# Nanobody edits against an ABM domain-containing protein from Marasmiaceae

Target, the ABM domain-containing protein: MATLPETIKYVKGKFILIATVTAKEGKADELQKHLAAVREVANSSQEPGTLTYRTARGFGEESNKFVVVEEYENPAVLAHHASSAQYLALKESGVAAEISIALFDEFQ

Starting nanobody, numbered sequentially like the target: EVQLVESGGGLVQPGGSLRLSCTTSTSIFSDLNFGWYRQAPGKQRELVASIGMSGSTAYADSMKGRFTISRDNARNTVFLEMNNLTTEDTAVYYCNAMLIKPGLDVDQYWGQGTQVTVSS

Modelled complex:
Amino acid sequence: MATLPETIKYVKGKFILIATVTAKEGKADELQKHLAAVREVANSSQEPGTLTYRTARGFGEESNKFVVVEEYENPAVLAHHASSAQYLALKESGVAAEISIALFDEFQ
Amino acid sequence: EVQLVESGGGLVQPGGSLRLSCTTSTSIFSDLNFGWYRQAPGKQRELVASIGMSGSTAYADSMKGRFTISRDNARNTVFLEMNNLTTEDTAVYYCNAMLIKPGLDVDQYWGQGTQVTVSS
Repeated sequence: MATLPETIKYVKGKFILIATVTAKEGKADELQKHLAAVREVANSSQEPGTLTYRTARGFGEESNKFVVVEEYENPAVLAHHASSAQYLALKESGVAAEISIALFDEFQ
Repeated sequence: EVQLVESGGGLVQPGGSLRLSCTTSTSIFSDLNFGWYRQAPGKQRELVASIGMSGSTAYADSMKGRFTISRDNARNTVFLEMNNLTTEDTAVYYCNAMLIKPGLDVDQYWGQGTQVTVSS
């Protein structure tokens, strides 16, 4: 179950979101396929304001673990992203055992 | 329950301007994120502009510089100011309110839409 940090209330504009996802036993390849589908739509013209959406998979014994590096113009863009058919299909698939989310303000 | 009422659509000549409004009476207006979407005949609904709870905005590339989204929390109203309209802007425009909940569940509320027609 993913929990959006309460720090979302401090977001004023652009922000970085780091999601860490652990697949259920035997489900890592399926999770990868879902994440790839979400990445495709996130990087398309259907999601204006999604500035970064990159997916990565762990090595070796950590190959059931994934990270998603995301950047949004504002929380409305995140809401739009989280409403996509591909994202909802990932959630409905039930392939993730654990999801953590952290929010960051990029510094210069 | 969040109910959204759009207004301000109509017929306008190319190069003209329109201001769309989206009003609601919900007590949670300031907690909502908003977007204006549009759908032309035979096309998929597309996000035109979005505005977060804090007033920060994002625009589809083709709308940048022509459209401005804004919000007035005191009057529970979201606006879309559309300038330099072309016939390609002809569509039904929808107001969308989004409430992000734990687990990245998003409650969405949609207005009925307002027609914008750009024609000489």

All structures and outcomes here are computed predictions, not binding measurements.

## CDR2 and the target's loops

Q: What does Y59W do in the binder's CDR2?

A: Computed binding stays about level, so the starting design remains the template, the best design so far. Tyrosine and tryptophan both only graze target P48, suggesting that the larger ring finds nothing more to grip.

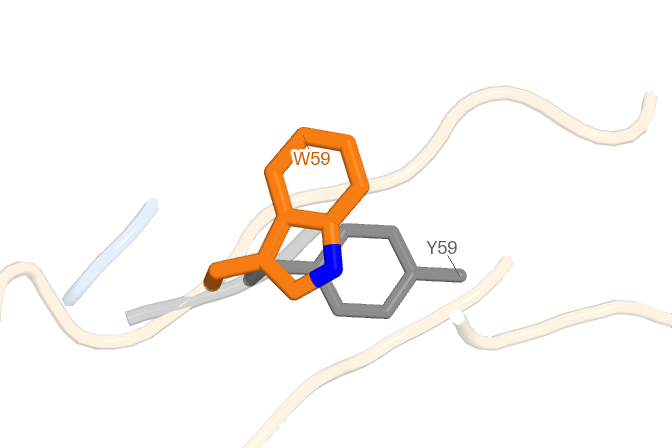
Y59W, with no target residue near enough to draw; close-ups show old side chains in gray, new ones in orange and target residues in blue. Throughout, dashed lines are the polar contacts of just the one model drawn; the text counts only contacts that most of the models share.

Q: How does I51P fare in the same loop?

A: It is predicted to impair binding severely. Isoleucine only brushes target A76, whereas the proline's backbone hydrogen-bonds to target N74. However, binder A60 loses target P48. Proline restricts the backbone and lacks an amide hydrogen, so it may distort the base of CDR2.

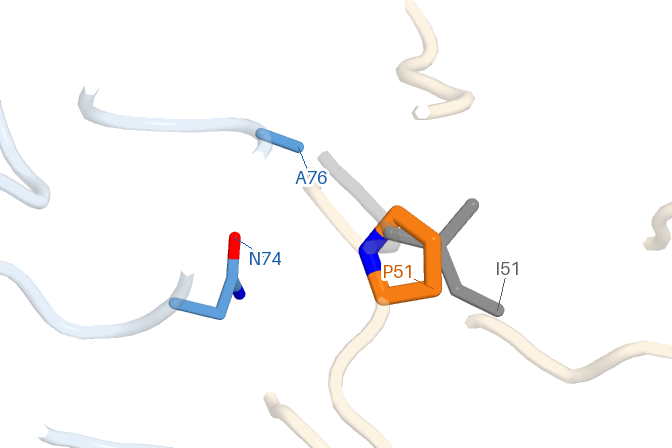
I51P beside target N74 and A76.

Q: What follows from S56N, further along CDR2?

A: The modelled interaction gets stronger, and this variant becomes the template. Serine hydrogen-bonds to the backbone of target K12. Asparagine instead rests against target G13 and bonds to the backbone of E73, while the residue's own backbone keeps its bond to target N74. Binder S50 also gains a bond to N74. The longer polar side chain seems well suited to bridging these target loops.

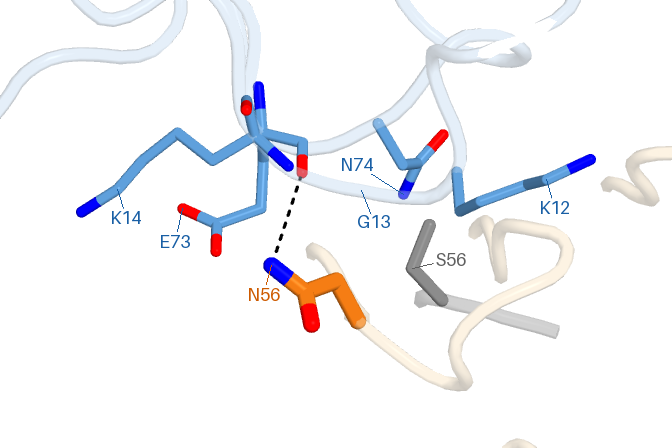
S56N among target K12, G13, K14, E73 and N74.

## CDR3 and CDR1 along a target helix

Q: What happens with Q108N in CDR3?

A: Computed binding hardly moves, and the edit is set aside. In this template, glutamine only skims target A79 and S83, while the shorter asparagine hydrogen-bonds to S83. Binder S50 and S54 lose bonds to the target, which may offset that gain.

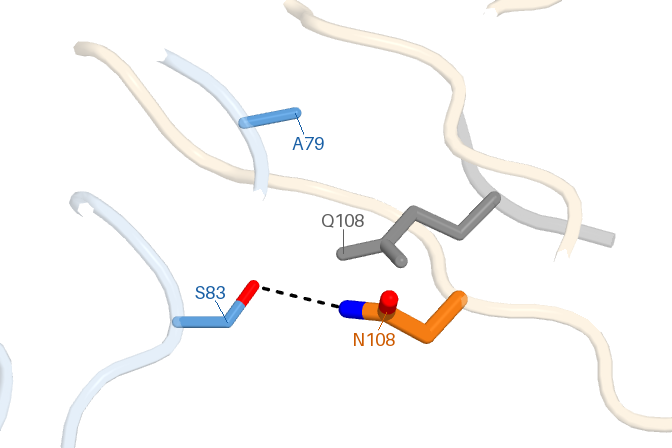
Q108N near target A79 and S83.

Q: And N33P, in CDR1?

A: This edit is predicted to improve binding and joins S56N in the template. Both residues lie against target P75 and A76, and binder M53 now meets P75 too. A nonpolar side chain plausibly suits this nonpolar start of the helix better than an amide does.

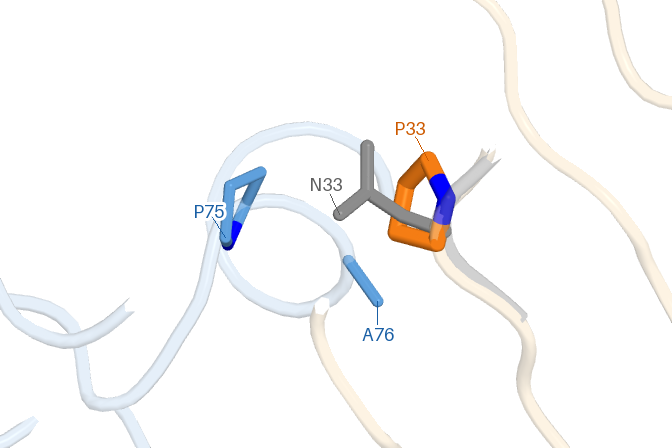
N33P against target P75 and A76.

## Around CDR2 and the neighbouring loops

Q: What does T57A+A58Y+Y59I do to CDR2?

A: Computed binding goes down sharply. Binder positions 57 and 59 have little contact with the target before or after. Alanine 58 touches target E73, whereas tyrosine spreads over P48, G49, E73 and V77 and bonds to the P48 backbone. Binder L47 loses P48 and M53 loses target K12. Crowding is plausible, but this variant cannot separate the edits.

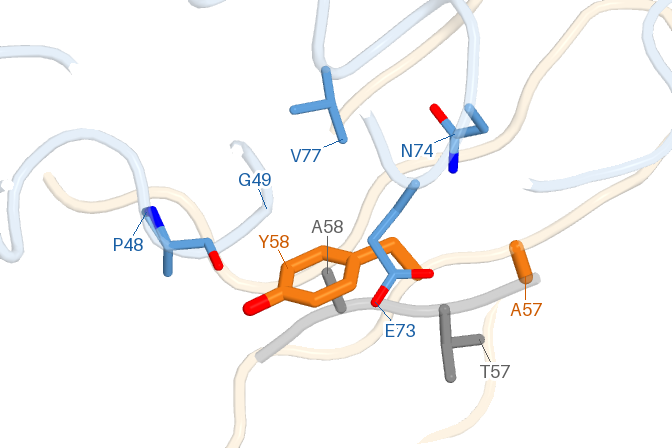
A58Y and T57A with target P48, G49, E73, N74 and V77.

Q: How does S54G+P102E+Q108N, spanning CDR2 and CDR3, compare?

A: The modelled interaction gets stronger, and all three edits enter the template. Glycine 54 gives up serine's hydrogen bonds to target K12. Where proline 102 only grazes target L4, glutamate lies along T3 and P5 and bonds to the L4 backbone. Position 108 bonds to target S83 either way. Binder M53, I100 and L104 gain target I8, L4 and A82, respectively.

A closer fit near the target's N-terminus may explain the gain. No single edit can be credited, although Q108N alone makes little difference on an earlier template.

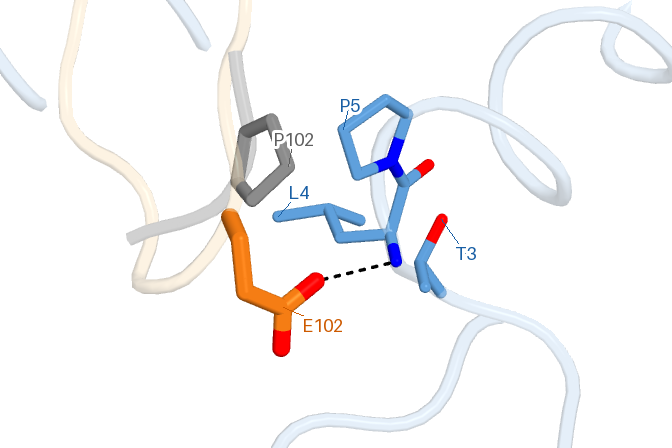
P102E alongside target T3, L4 and P5.

Q: What does A58Y do by itself?

A: It is predicted to impair binding greatly. Tyrosine again extends beyond alanine's contact with target E73 to P48, G49 and V77, this time bonding to the G49 backbone. Binder framework residues L47 and A60 both lose P48. The ring appears to displace existing contacts, which could also account for the T57A+A58Y+Y59I result.

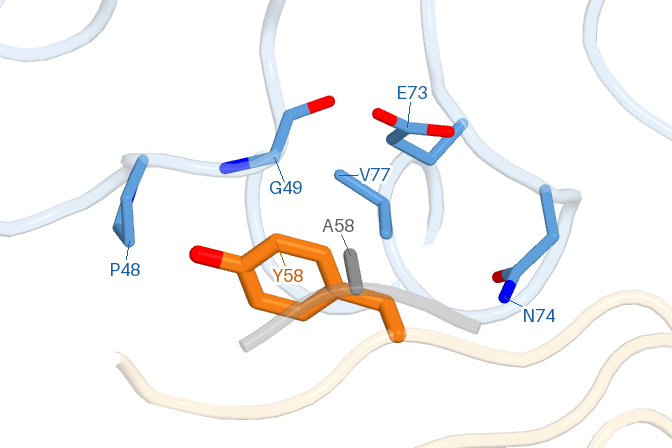
A58Y with target P48, G49, E73, N74 and V77.

Q: What changes with P33V in CDR1?

A: Computed binding is essentially unchanged, so proline stays. Valine covers the same target residues, P75 and A76. The benefit over asparagine therefore probably comes from a compact nonpolar side chain rather than from proline's rigidity.

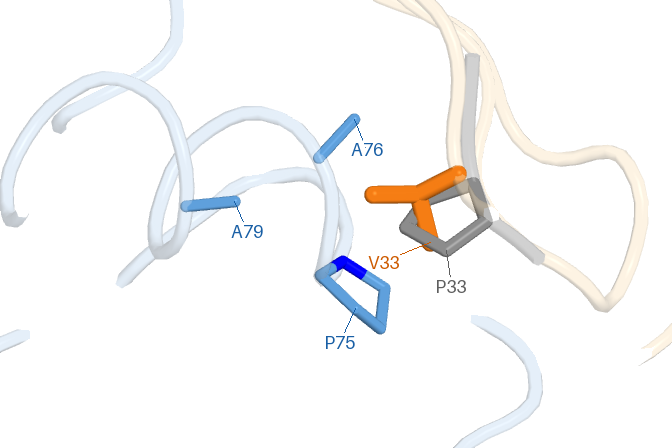
P33V near target P75, A76 and A79.

Q: How does A58S behave in CDR2?

A: The modelled interaction holds about steady, and the template keeps alanine. Serine preserves the contact with target E73 and adds a hydrogen bond to it, with no evident benefit. Taken with the tyrosine result, this suggests that small size matters more here than polarity.

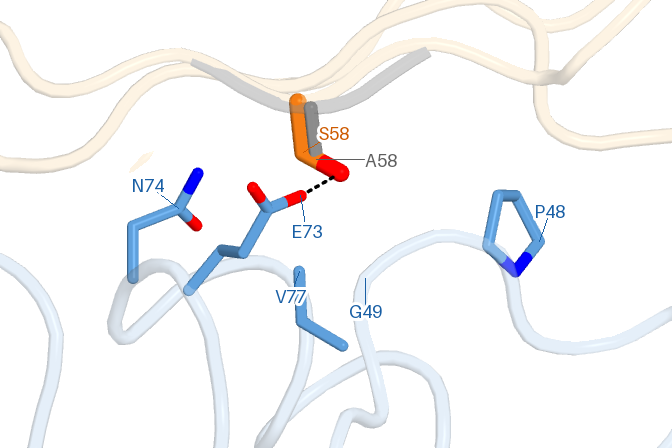
A58S with target P48, G49, E73, N74 and V77.

## CDR3 and the target's nonpolar surface

Q: What comes of M98L in CDR3?

A: Computed binding goes down steeply. Methionine lies against target A76 and A79, whereas leucine meets P75 and A79, and the nanobody shifts on the target. Binder I100 loses target L4 and P75, and M53 loses target I8. Branched leucine may be unable to follow the helix as the slender, flexible methionine does.

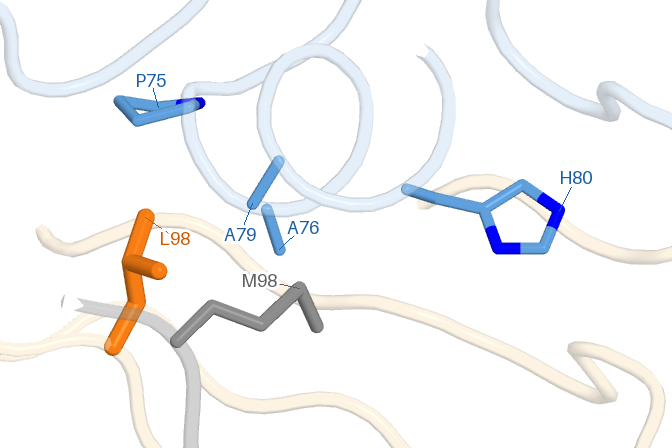
M98L near target P75, A76, A79 and H80.

Q: What is the effect of F34Y+Y59T+L104F, one edit in each CDR?

A: The modelled interaction gets weaker. Binder positions 34 and 59 still only brush target A76 and P48, respectively. Phenylalanine 104 meets the same target residues as leucine: L4, L78, A82, Y87 and I101. Nearby, binder E102 loses target P5 and its bond to the L4 backbone. The larger ring might nudge CDR3, but the cause cannot be assigned to one edit.

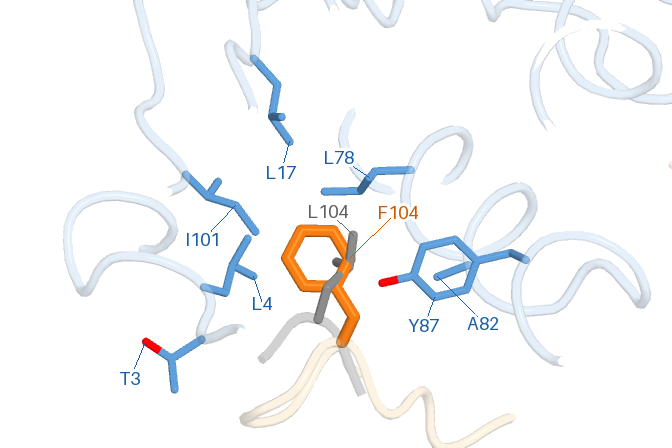
L104F among target T3, L4, L17, L78, A82, Y87 and I101.

Q: What about G103Y, in the middle of CDR3?

A: Computed binding is much the same, and glycine is retained. Either residue hydrogen-bonds to target K91 through its backbone. The ring adds no contact, so it probably points away from the target.

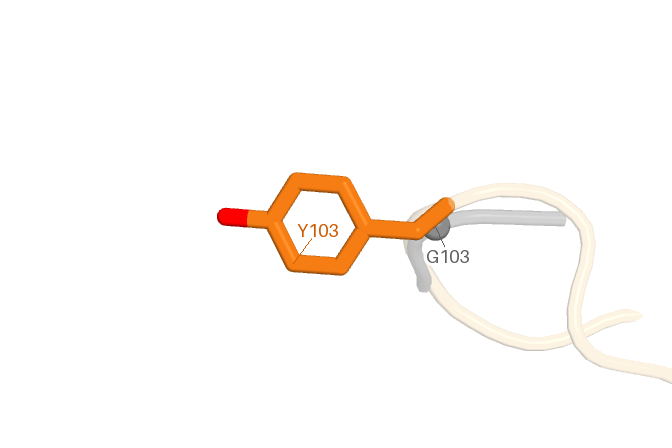
G103Y, with no target residue close enough to be drawn.

Q: How does V106Q play out further along CDR3?

A: It is predicted to impair binding. Valine sits against target A79, but glutamine leaves it and only skims target L4. Binder I100 also loses both L4 and A79. A long polar side chain seems a poor substitute in this nonpolar cluster.

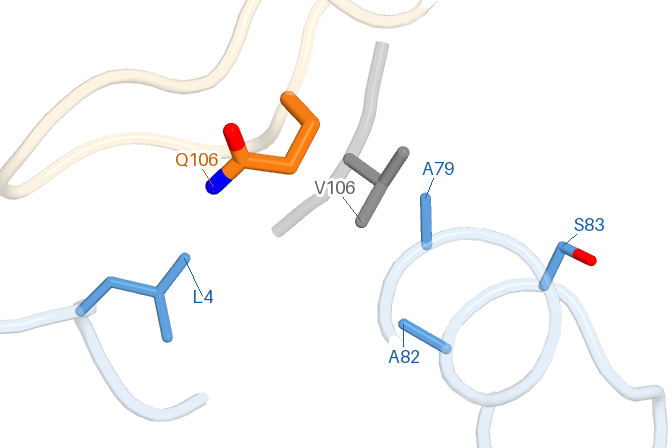
V106Q near target L4, A79, A82 and S83.

Q: And L104T, in the same stretch?

A: Computed binding goes down. Leucine nestles among target L4, L78, A82, Y87 and I101, while threonine touches M1 and A2 instead. Binder E102 loses its bond to the L4 backbone and comes close to the similarly charged target E6. Threonine is probably too short and polar to anchor the loop in this hydrophobic pocket.

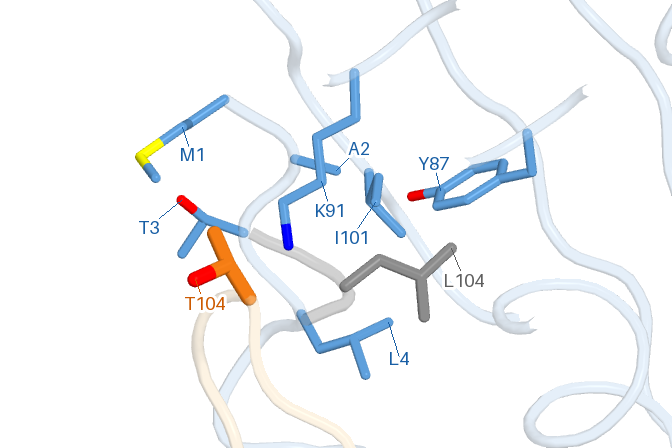
L104T with target M1, A2, T3, L4, Y87, K91 and I101.

## The bases of the CDRs and nearby positions

Q: What does F34L+S50R+N108G do across the three CDRs?

A: The modelled interaction gets much weaker. Binder position 34 only grazes target A76 either way. Arginine 50 trades serine's bond to target N74 for contacts with A76 and H80, including a bond to the A76 backbone. Glycine 108 drops the bond to target S83. Binder M98 loses A76 and A60 loses target P48. Arginine may crowd the interface, though the other edits could also contribute.

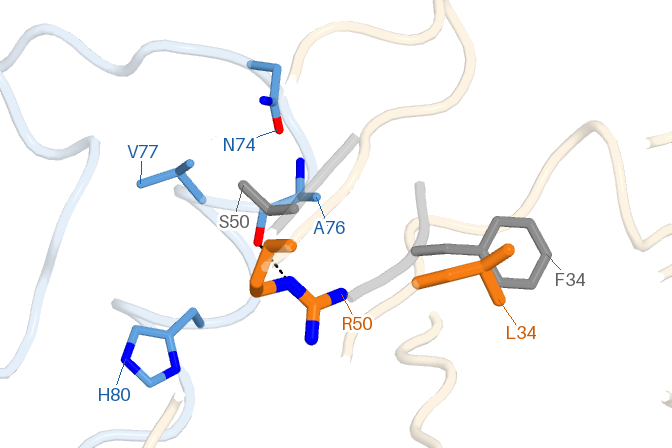
S50R and F34L with target N74, A76, V77 and H80.

Q: How does D31A+I51F+G103D, also spread over the CDRs, turn out?

A: It is predicted to impair binding heavily. The edited binder residues keep their roles: 31 makes no lasting contact, 51 brushes target N74 and A76, and 103 bonds through its backbone to target K91. Elsewhere, binder M53 loses target I8, and E102 loses its hold on target L4 and P5. The contacts do not reveal which edit is responsible.

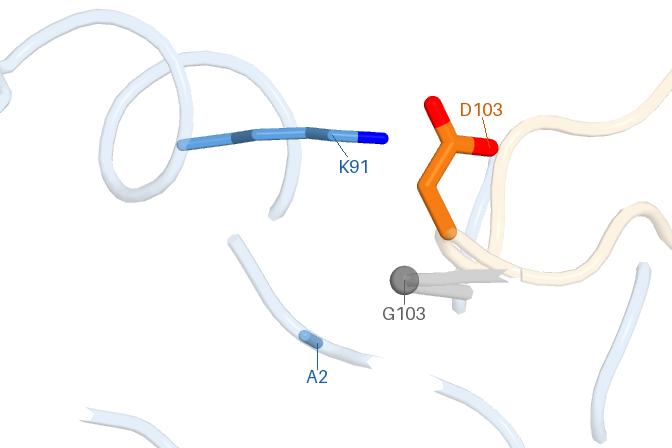
G103D near target A2 and K91.

## The whole interface

The best design carries N33P+S54G+S56N+P102E+Q108N. Its computed binding is far stronger than the starting design's, and its interface is predicted with confidence.

Final sequence: EVQLVESGGGLVQPGGSLRLSCTTSTSIFSDLPFGWYRQAPGKQRELVASIGMGGNTAYADSMKGRFTISRDNARNTVFLEMNNLTTEDTAVYYCNAMLIKEGLDVDNYWGQGTQVTVSS

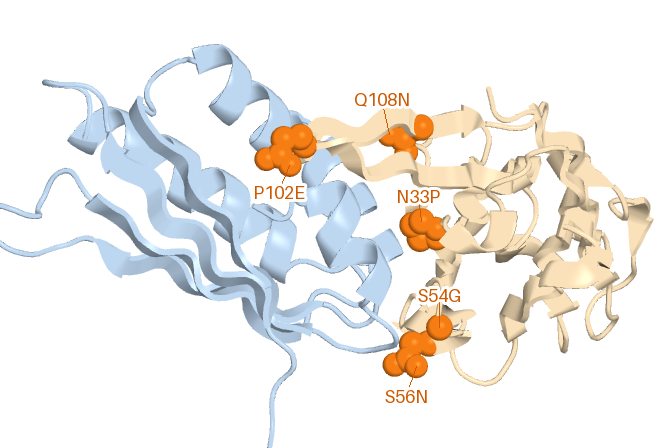
The final complex, with the target in pale blue, the binder in pale orange and side chains that differ from the start as orange spheres.

Q: What does this target want from a binder?

A: The predictions favor nonpolar side chains along the target surface formed by P75, A76 and A79. That means proline or valine at binder position 33, methionine at 98 and valine at 106, with binder M53 and I100 reaching across to target I8. Leucine at 104 suits the pocket lined by target L4, L78, A82, Y87 and I101.

Around that core, the models favor asparagine at binder 56, beside target G13 and N74, and a small residue, alanine or serine, at 58. The best design also has binder E102 bonding to the target L4 backbone, D105 forming a salt bridge with target K91, and Y37, S50 and N108 bonding to target H80, N74 and S83, respectively. The separate value of these bonds is not established.

The predictions argue against proline at binder 51, tyrosine at 58, leucine at 98, threonine at 104 and glutamine at 106. Tryptophan at 59 and tyrosine at 103 are tolerated without gain. An added hydrogen bond is not enough by itself, and the modelled interaction tends to fare best when the surrounding nonpolar contacts are preserved.